Changing a nanobody against a DsrH/TusB sulfur relay protein

The target was a DsrH/TusB family sulfur relay protein from Kangiella, possibly a single domain of it: MKTLYILNNPQLFNQCSSAMNEEDALLLIENAVLLSDQLEPRPNYFVLEEDLIARGLNNNLEWQTKNYEGFVQLTLDCDKSVSWL

The starting nanobody, numbered sequentially along its chain, was: QVQLQESGGGLVQAGGSLRLSCAASGHTISDYAVGWFRQAPGKEREFVGAINLLIDTTSYADSVKDRFTISRDNAKNTVYLEMNNLKPEDTAVYYCAAGRVLINRERLANSYDYWGQGTQVTVSS

Predicted complex (target, then binder):
Amino acid sequence: MKTLYILNNPQLFNQCSSAMNEEDALLLIENAVLLSDQLEPRPNYFVLEEDLIARGLNNNLEWQTKNYEGFVQLTLDCDKSVSWL
Amino acid sequence: QVQLQESGGGLVQAGGSLRLSCAASGHTISDYAVGWFRQAPGKEREFVGAINLLIDTTSYADSVKDRFTISRDNAKNTVYLEMNNLKPEDTAVYYCAAGRVLINRERLANSYDYWGQGTQVTVSS
């Protein structure tokens, strides 16, 4: 079973990552996209492109990006999703 | 461009307490890491503790764990180091440092972009 964790608050990252299994996916949205500048990328880590652009972030650590269409596809590719607020 | 100013140092008897402040100006530091380092005469600079303001986590050197606490006041753009049960071994110049530091790299002095000028802490026996 693969769960998509959707994180919008960077201060909840440690709690969120502790709940994840190795097979799960993480999508950063809203202010959590700031983590993409301080956290090493992983194959299961994603960041919403629209929210990077809105904050003027350059994706210097080369995180995998998704636009809104890609966000929908991630949700469809996972068995369930959890909004980690 | 961030400027950091430490304050609150001084002379204190062993067992006493001090609170150091690290006030930032020029830019908000609310999503930065802030680290405290200290240097005693004739010794290399050593890590004391850090707060990563983006993820709201703290870490401490083993030598100060349970005696020192880092806190923040975002409205004042300031980070504090509360030092309790001070020992003569804590005597040093204390520096604060700030930057966008990789998570798990907060202990490394070379990860920080901005540094204060330091404040002296002297603990008498």

Every structure and binding effect here is a computational prediction, at best a reasonable guess, and none was measured.

The first round made L53V and L54M in the binder's CDR2. L53 had grazed target Q11, while L54 lay against target P10, L34, L35 and Q38. The predicted interface was less stable, so the starting design remained the incumbent. The variant could not be placed reliably, and the two changes could not be judged separately.

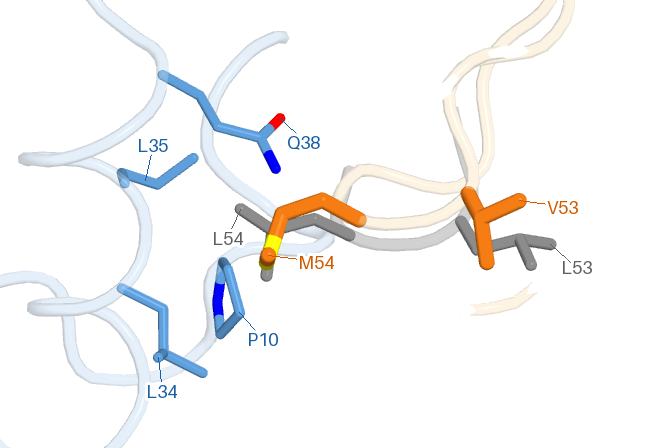
L54M and L53V with target P10, L34, L35 and Q38, showing old side chains in gray, new ones in orange and target residues in blue. Only one of the repeated predictions is pictured each time, with dashes for its possible hydrogen bonds; the text follows the consensus of the predictions, so the two can differ.

Next came R100P in CDR3, where the arginine lightly touched target L34 and D37. The predicted outcome against the incumbent was a loss. No dependable pose emerged; proline restricts the backbone and removes its amide hydrogen, which may have disturbed the loop.

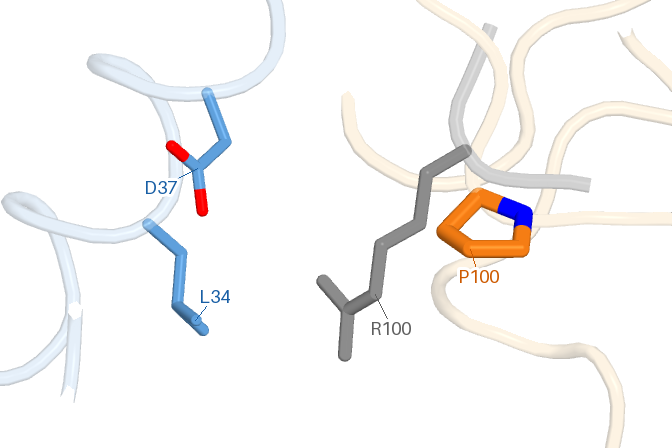
R100P with target L34 and D37.

Round three combined I55R, R100Y and I103S. I55 had skimmed target P10, Q11, F13, N14 and L35, and R100 target L34 and D37. I103 rested on target Q38 and L39, with a backbone-to-backbone hydrogen bond to Q38. The variant reduced predicted binding. Its placement was uncertain, and no single change could be blamed.

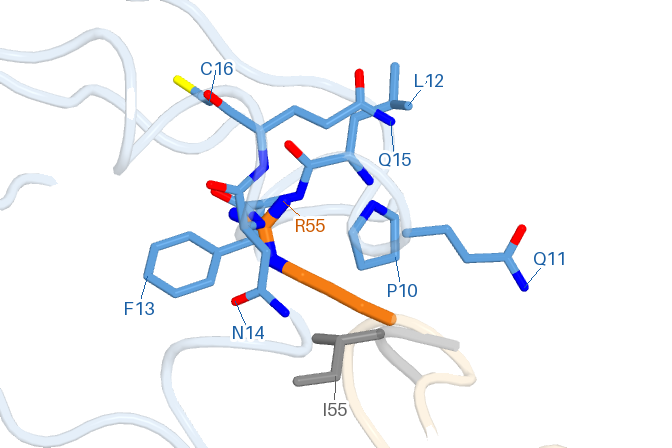
I55R, laid onto the earlier design's pose, with target residues P10 through C16.

I103T then shortened the CDR3 side chain lying on target Q38 and L39. The prediction was a probable impairment. There was no trustworthy pose to inspect, but threonine may have offered too little reach and nonpolar surface to cover L39.

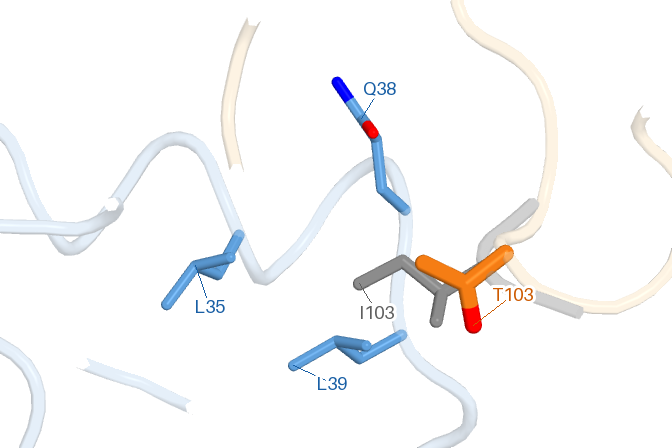
I103T with target L35, Q38 and L39.

Round five paired I55M, at the CDR2 position skimming target P10, Q11, F13, N14 and L35, with N104S, at a CDR3 position without a steady contact. The modelled interaction was strengthened, and the pair entered the incumbent. M55 settled against target F13 and L35, and S104 just reached target E40. Binder L102 picked up target L39, while binder L54 let go of target Q38. Flexible methionine plausibly fitted the hydrophobic patch better than branched isoleucine, although the serine may have contributed too.

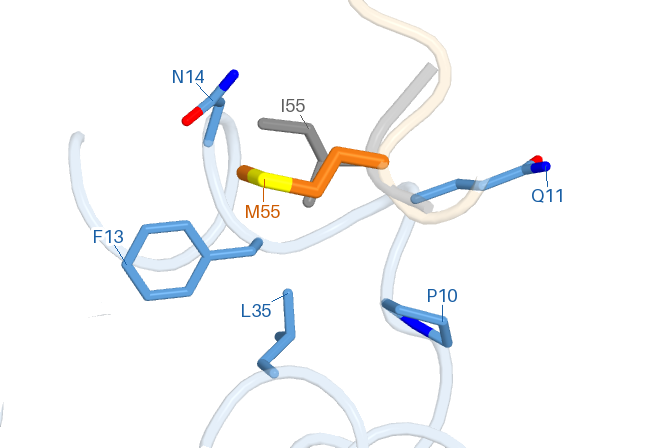
I55M with target P10, Q11, F13, N14 and L35.

L53R and I103V followed, replacing the leucine that grazed target Q11 and the isoleucine that now lay on target L39 and kept its backbone bond to Q38. The predicted interface was far less stable. No convincing complex formed. A shorter residue at 103 echoed the threonine result, but the new charge at 53 could equally have been responsible.

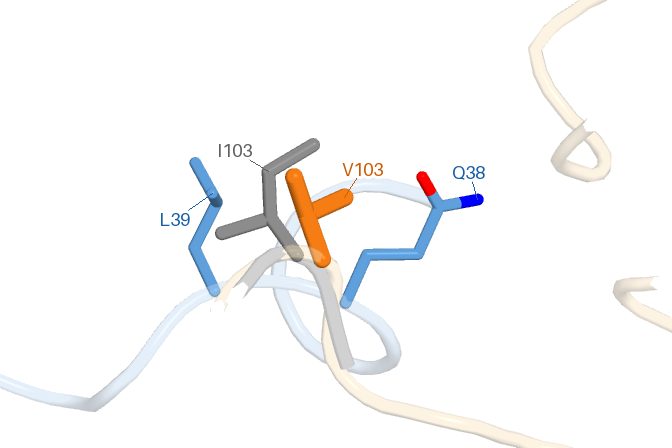
I103V with target Q38 and L39.

L54F enlarged the CDR2 residue seated on target P10, L34 and L35. The predicted outcome was a large loss. The binder no longer had a well-defined position, perhaps because a rigid aromatic ring did not fit where leucine had.

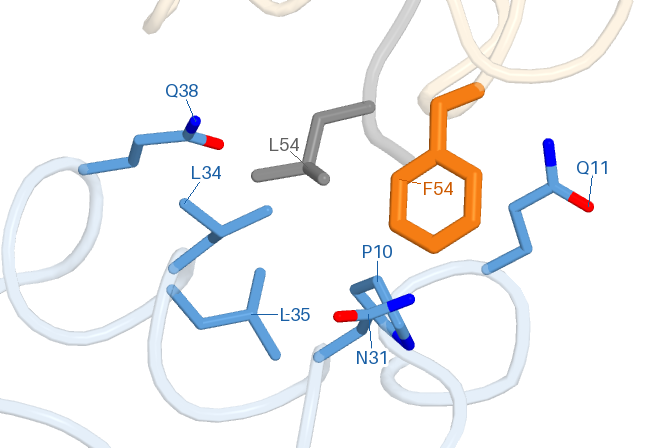
L54F with target P10, Q11, N31, L34, L35 and Q38.

Round eight made I103Q, again at the residue on target L39 and Q38. It did essentially nothing to predicted binding and was not adopted. Q103 kept both the backbone bond and the L39 contact, and binder L54 regained target Q38. Glutamine's methylenes apparently could stand in for isoleucine, suggesting that reach mattered more than a wholly nonpolar side chain.

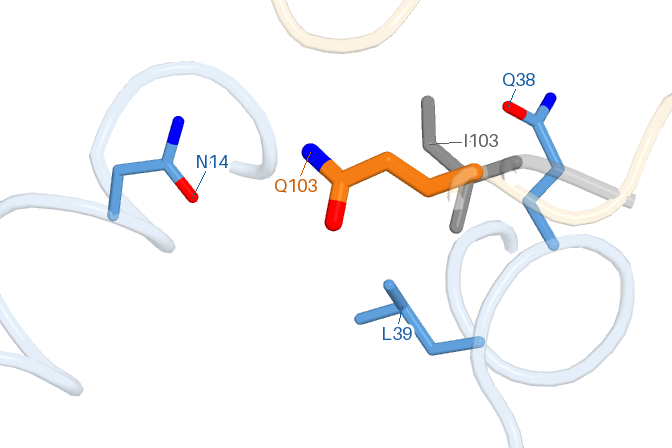
I103Q with target N14, Q38 and L39.

R100T replaced an arginine that by then only brushed target L34. The prediction was a probable improvement, and the change was kept. T100 sat against target D37. One might have expected arginine to suit an aspartate neighbour, but it had made no salt bridge. A compact residue seemingly fitted more closely, without proline's backbone restrictions.

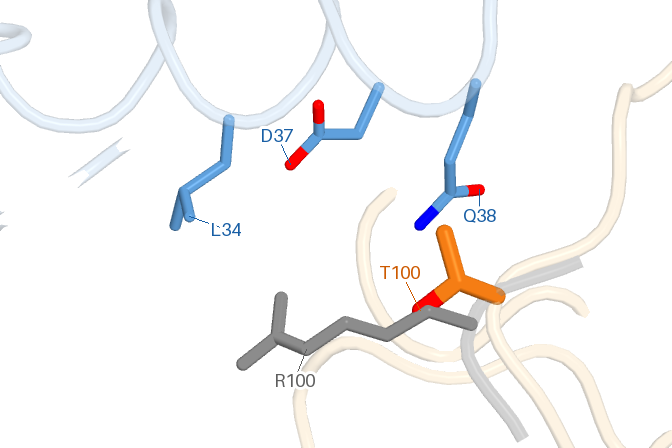
R100T with target L34, D37 and Q38.

I103E put a carboxylate on the residue that covered target L39 and bonded to the Q38 backbone. The modelled interaction was severely undermined, leaving no reliable pose. Since similarly sized glutamine had been tolerated, charge was the likely cause, particularly with target D37 and E40 nearby.

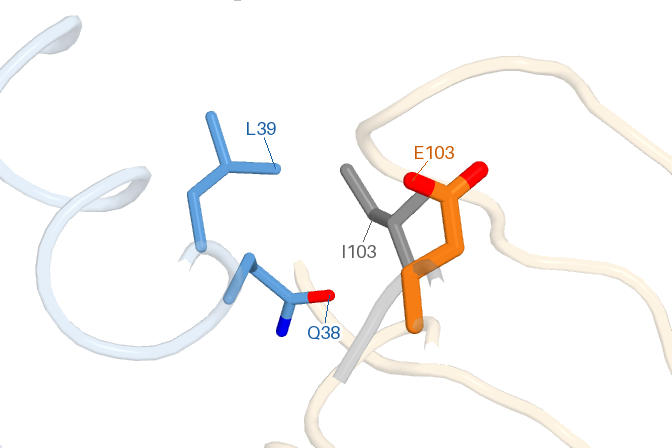
I103E with target Q38 and L39.

Round eleven made L53P, at the CDR2 leucine with only a glancing contact to target Q11. The predicted interface was much less stable, and the binder's placement became uncertain. So faint a contact could hardly explain this; proline more likely distorted the loop presenting binder N52, L54 and M55.

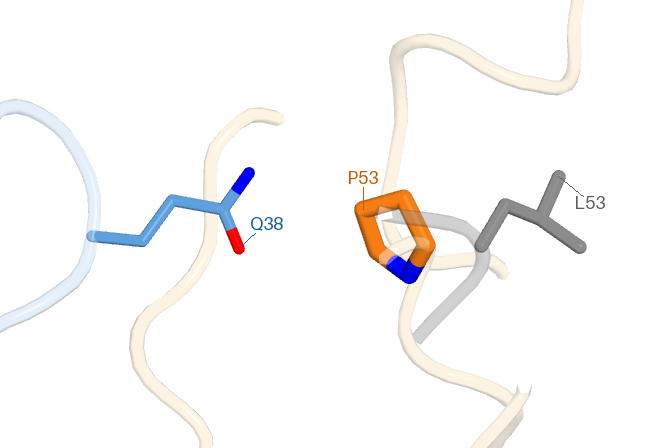
L53P, laid onto the earlier design's pose, with target Q38.

D31T and A33S in CDR1 were then combined with I103Q. D31 made a backbone hydrogen bond to target Q38, A33 had no steady contact, and I103 still engaged target Q38 and L39. The predicted outcome was a gain, and all three were carried forward. T31 and Q103 kept their predecessors' contacts and S33 added none, so contacts did not explain it. Because I103Q alone had been neutral in an earlier background, the CDR1 changes were the likelier source, perhaps by removing a negative charge near an acidic surface.

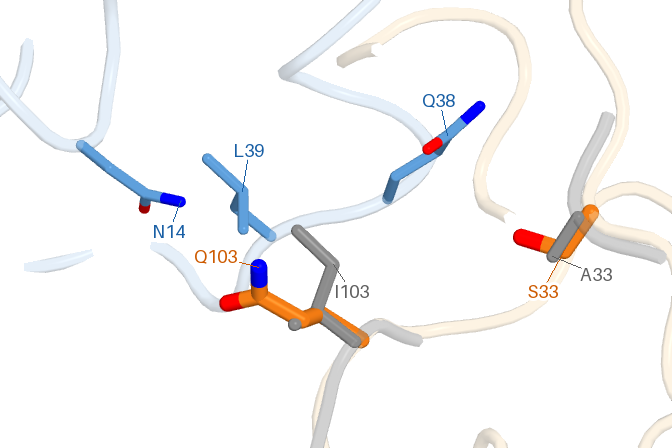
I103Q and A33S with target N14, Q38 and L39.

T31V exchanged a hydroxyl for a methyl on the residue whose backbone bonded to target Q38. This reduced predicted binding. V31 had no steady contact, and binder L102 lost touch with target E40. The two side chains have almost the same shape, so a polar group may have helped hold CDR1 in position for its backbone bond.

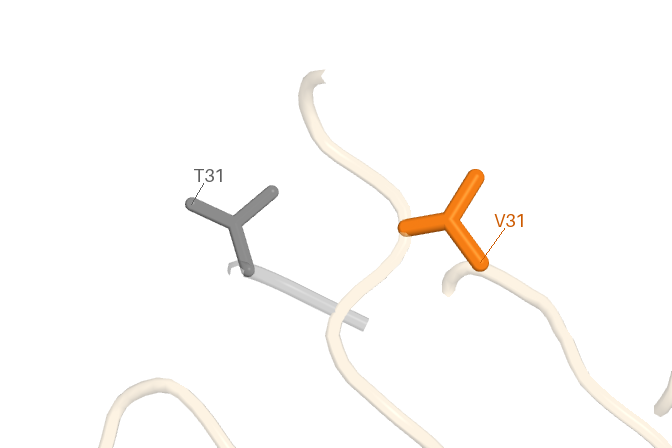
T31V, with the old binder laid onto the new pose and no target residue close enough to be drawn.

L102V trimmed a CDR3 leucine that spanned target Q38, L39, E40 and L61. The prediction was a probable wash, and the incumbent kept its leucine. V102 retained E40 and L61 but gave up Q38 and L39, suggesting that those lost contacts contributed little.

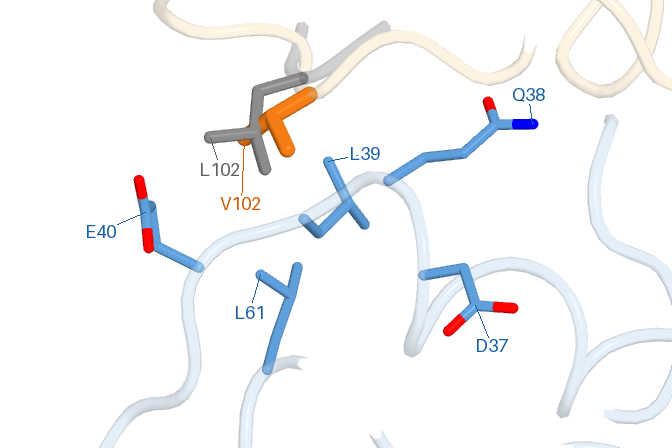
L102V with target D37, Q38, L39, E40 and L61.

L54S placed a small polar residue where leucine met target P10, L34, L35 and Q38. The modelled interaction was badly weakened, with no credible pose. Serine presumably left the hydrophobic patch uncovered. Together with the phenylalanine result, this pointed to a need for both nonpolar character and leucine's size and shape.

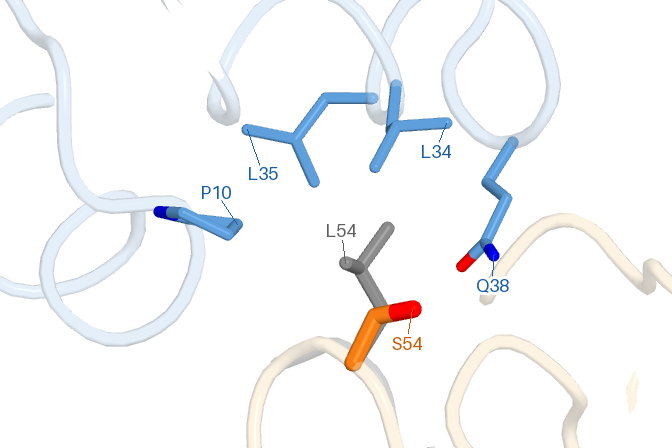
L54S, laid onto the earlier design's pose, with target P10, L34, L35 and Q38.

E106I changed a CDR3 glutamate with no steady target contact. The predicted interface was more stable, and the variant became the incumbent. I106 made no steady contact either, but binder S104 now hydrogen-bonded to target E40, while binder L54 again released target Q38. The effect was probably indirect, through a shift in the loop or less repulsion from the target's acidic residues.

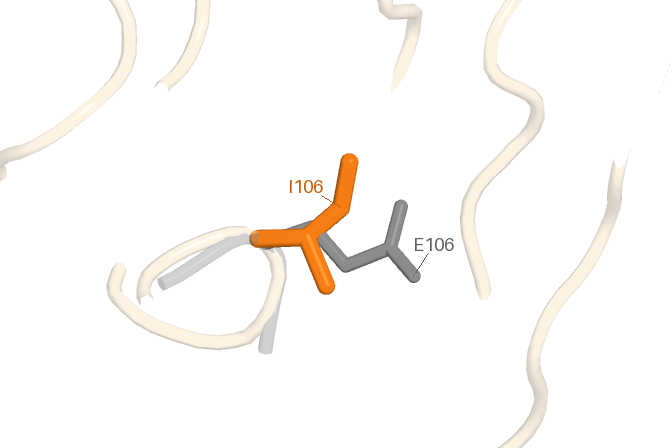
E106I, with no target residue close enough to be drawn.

That design was the best overall, carrying D31T, A33S, I55M, R100T, I103Q, N104S and E106I. It had a confidently modelled interface and far better predicted binding than the start.

Its sequence was: QVQLQESGGGLVQAGGSLRLSCAASGHTISTYSVGWFRQAPGKEREFVGAINLLMDTTSYADSVKDRFTISRDNAKNTVYLEMNNLKPEDTAVYYCAAGTVLQSRIRLANSYDYWGQGTQVTVSS

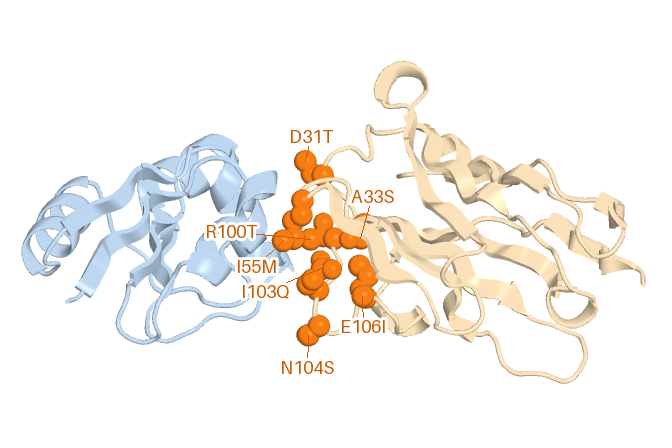
The whole final complex, with the target in pale blue, the binder in pale orange and side chains that differ from the start as orange spheres.

Overall, the predictions favored a binder that covered the target's helical hydrophobic patch and surrounded target Q38 with hydrogen bonds. In CDR2, leucine at 54 covered target P10, L34 and L35, and methionine at 55, though never tested alone, covered F13 and L35. Binder D56 rested on target Q11. The bonds to Q38 came from binder N52 and the backbones of 31 and 103, with a polar residue preferred at 31.

Along the target's D37 to E40 stretch, the predictions favored compact threonine at binder 100, leucine or valine at 102, and an uncharged residue long enough to reach target L39 at 103, either isoleucine or glutamine. Serine at 104 could bond to target E40, and isoleucine was preferred to glutamate at 106. They disfavored proline at 53 or 100, phenylalanine or serine at 54, valine at 31, and short or acidic side chains at 103.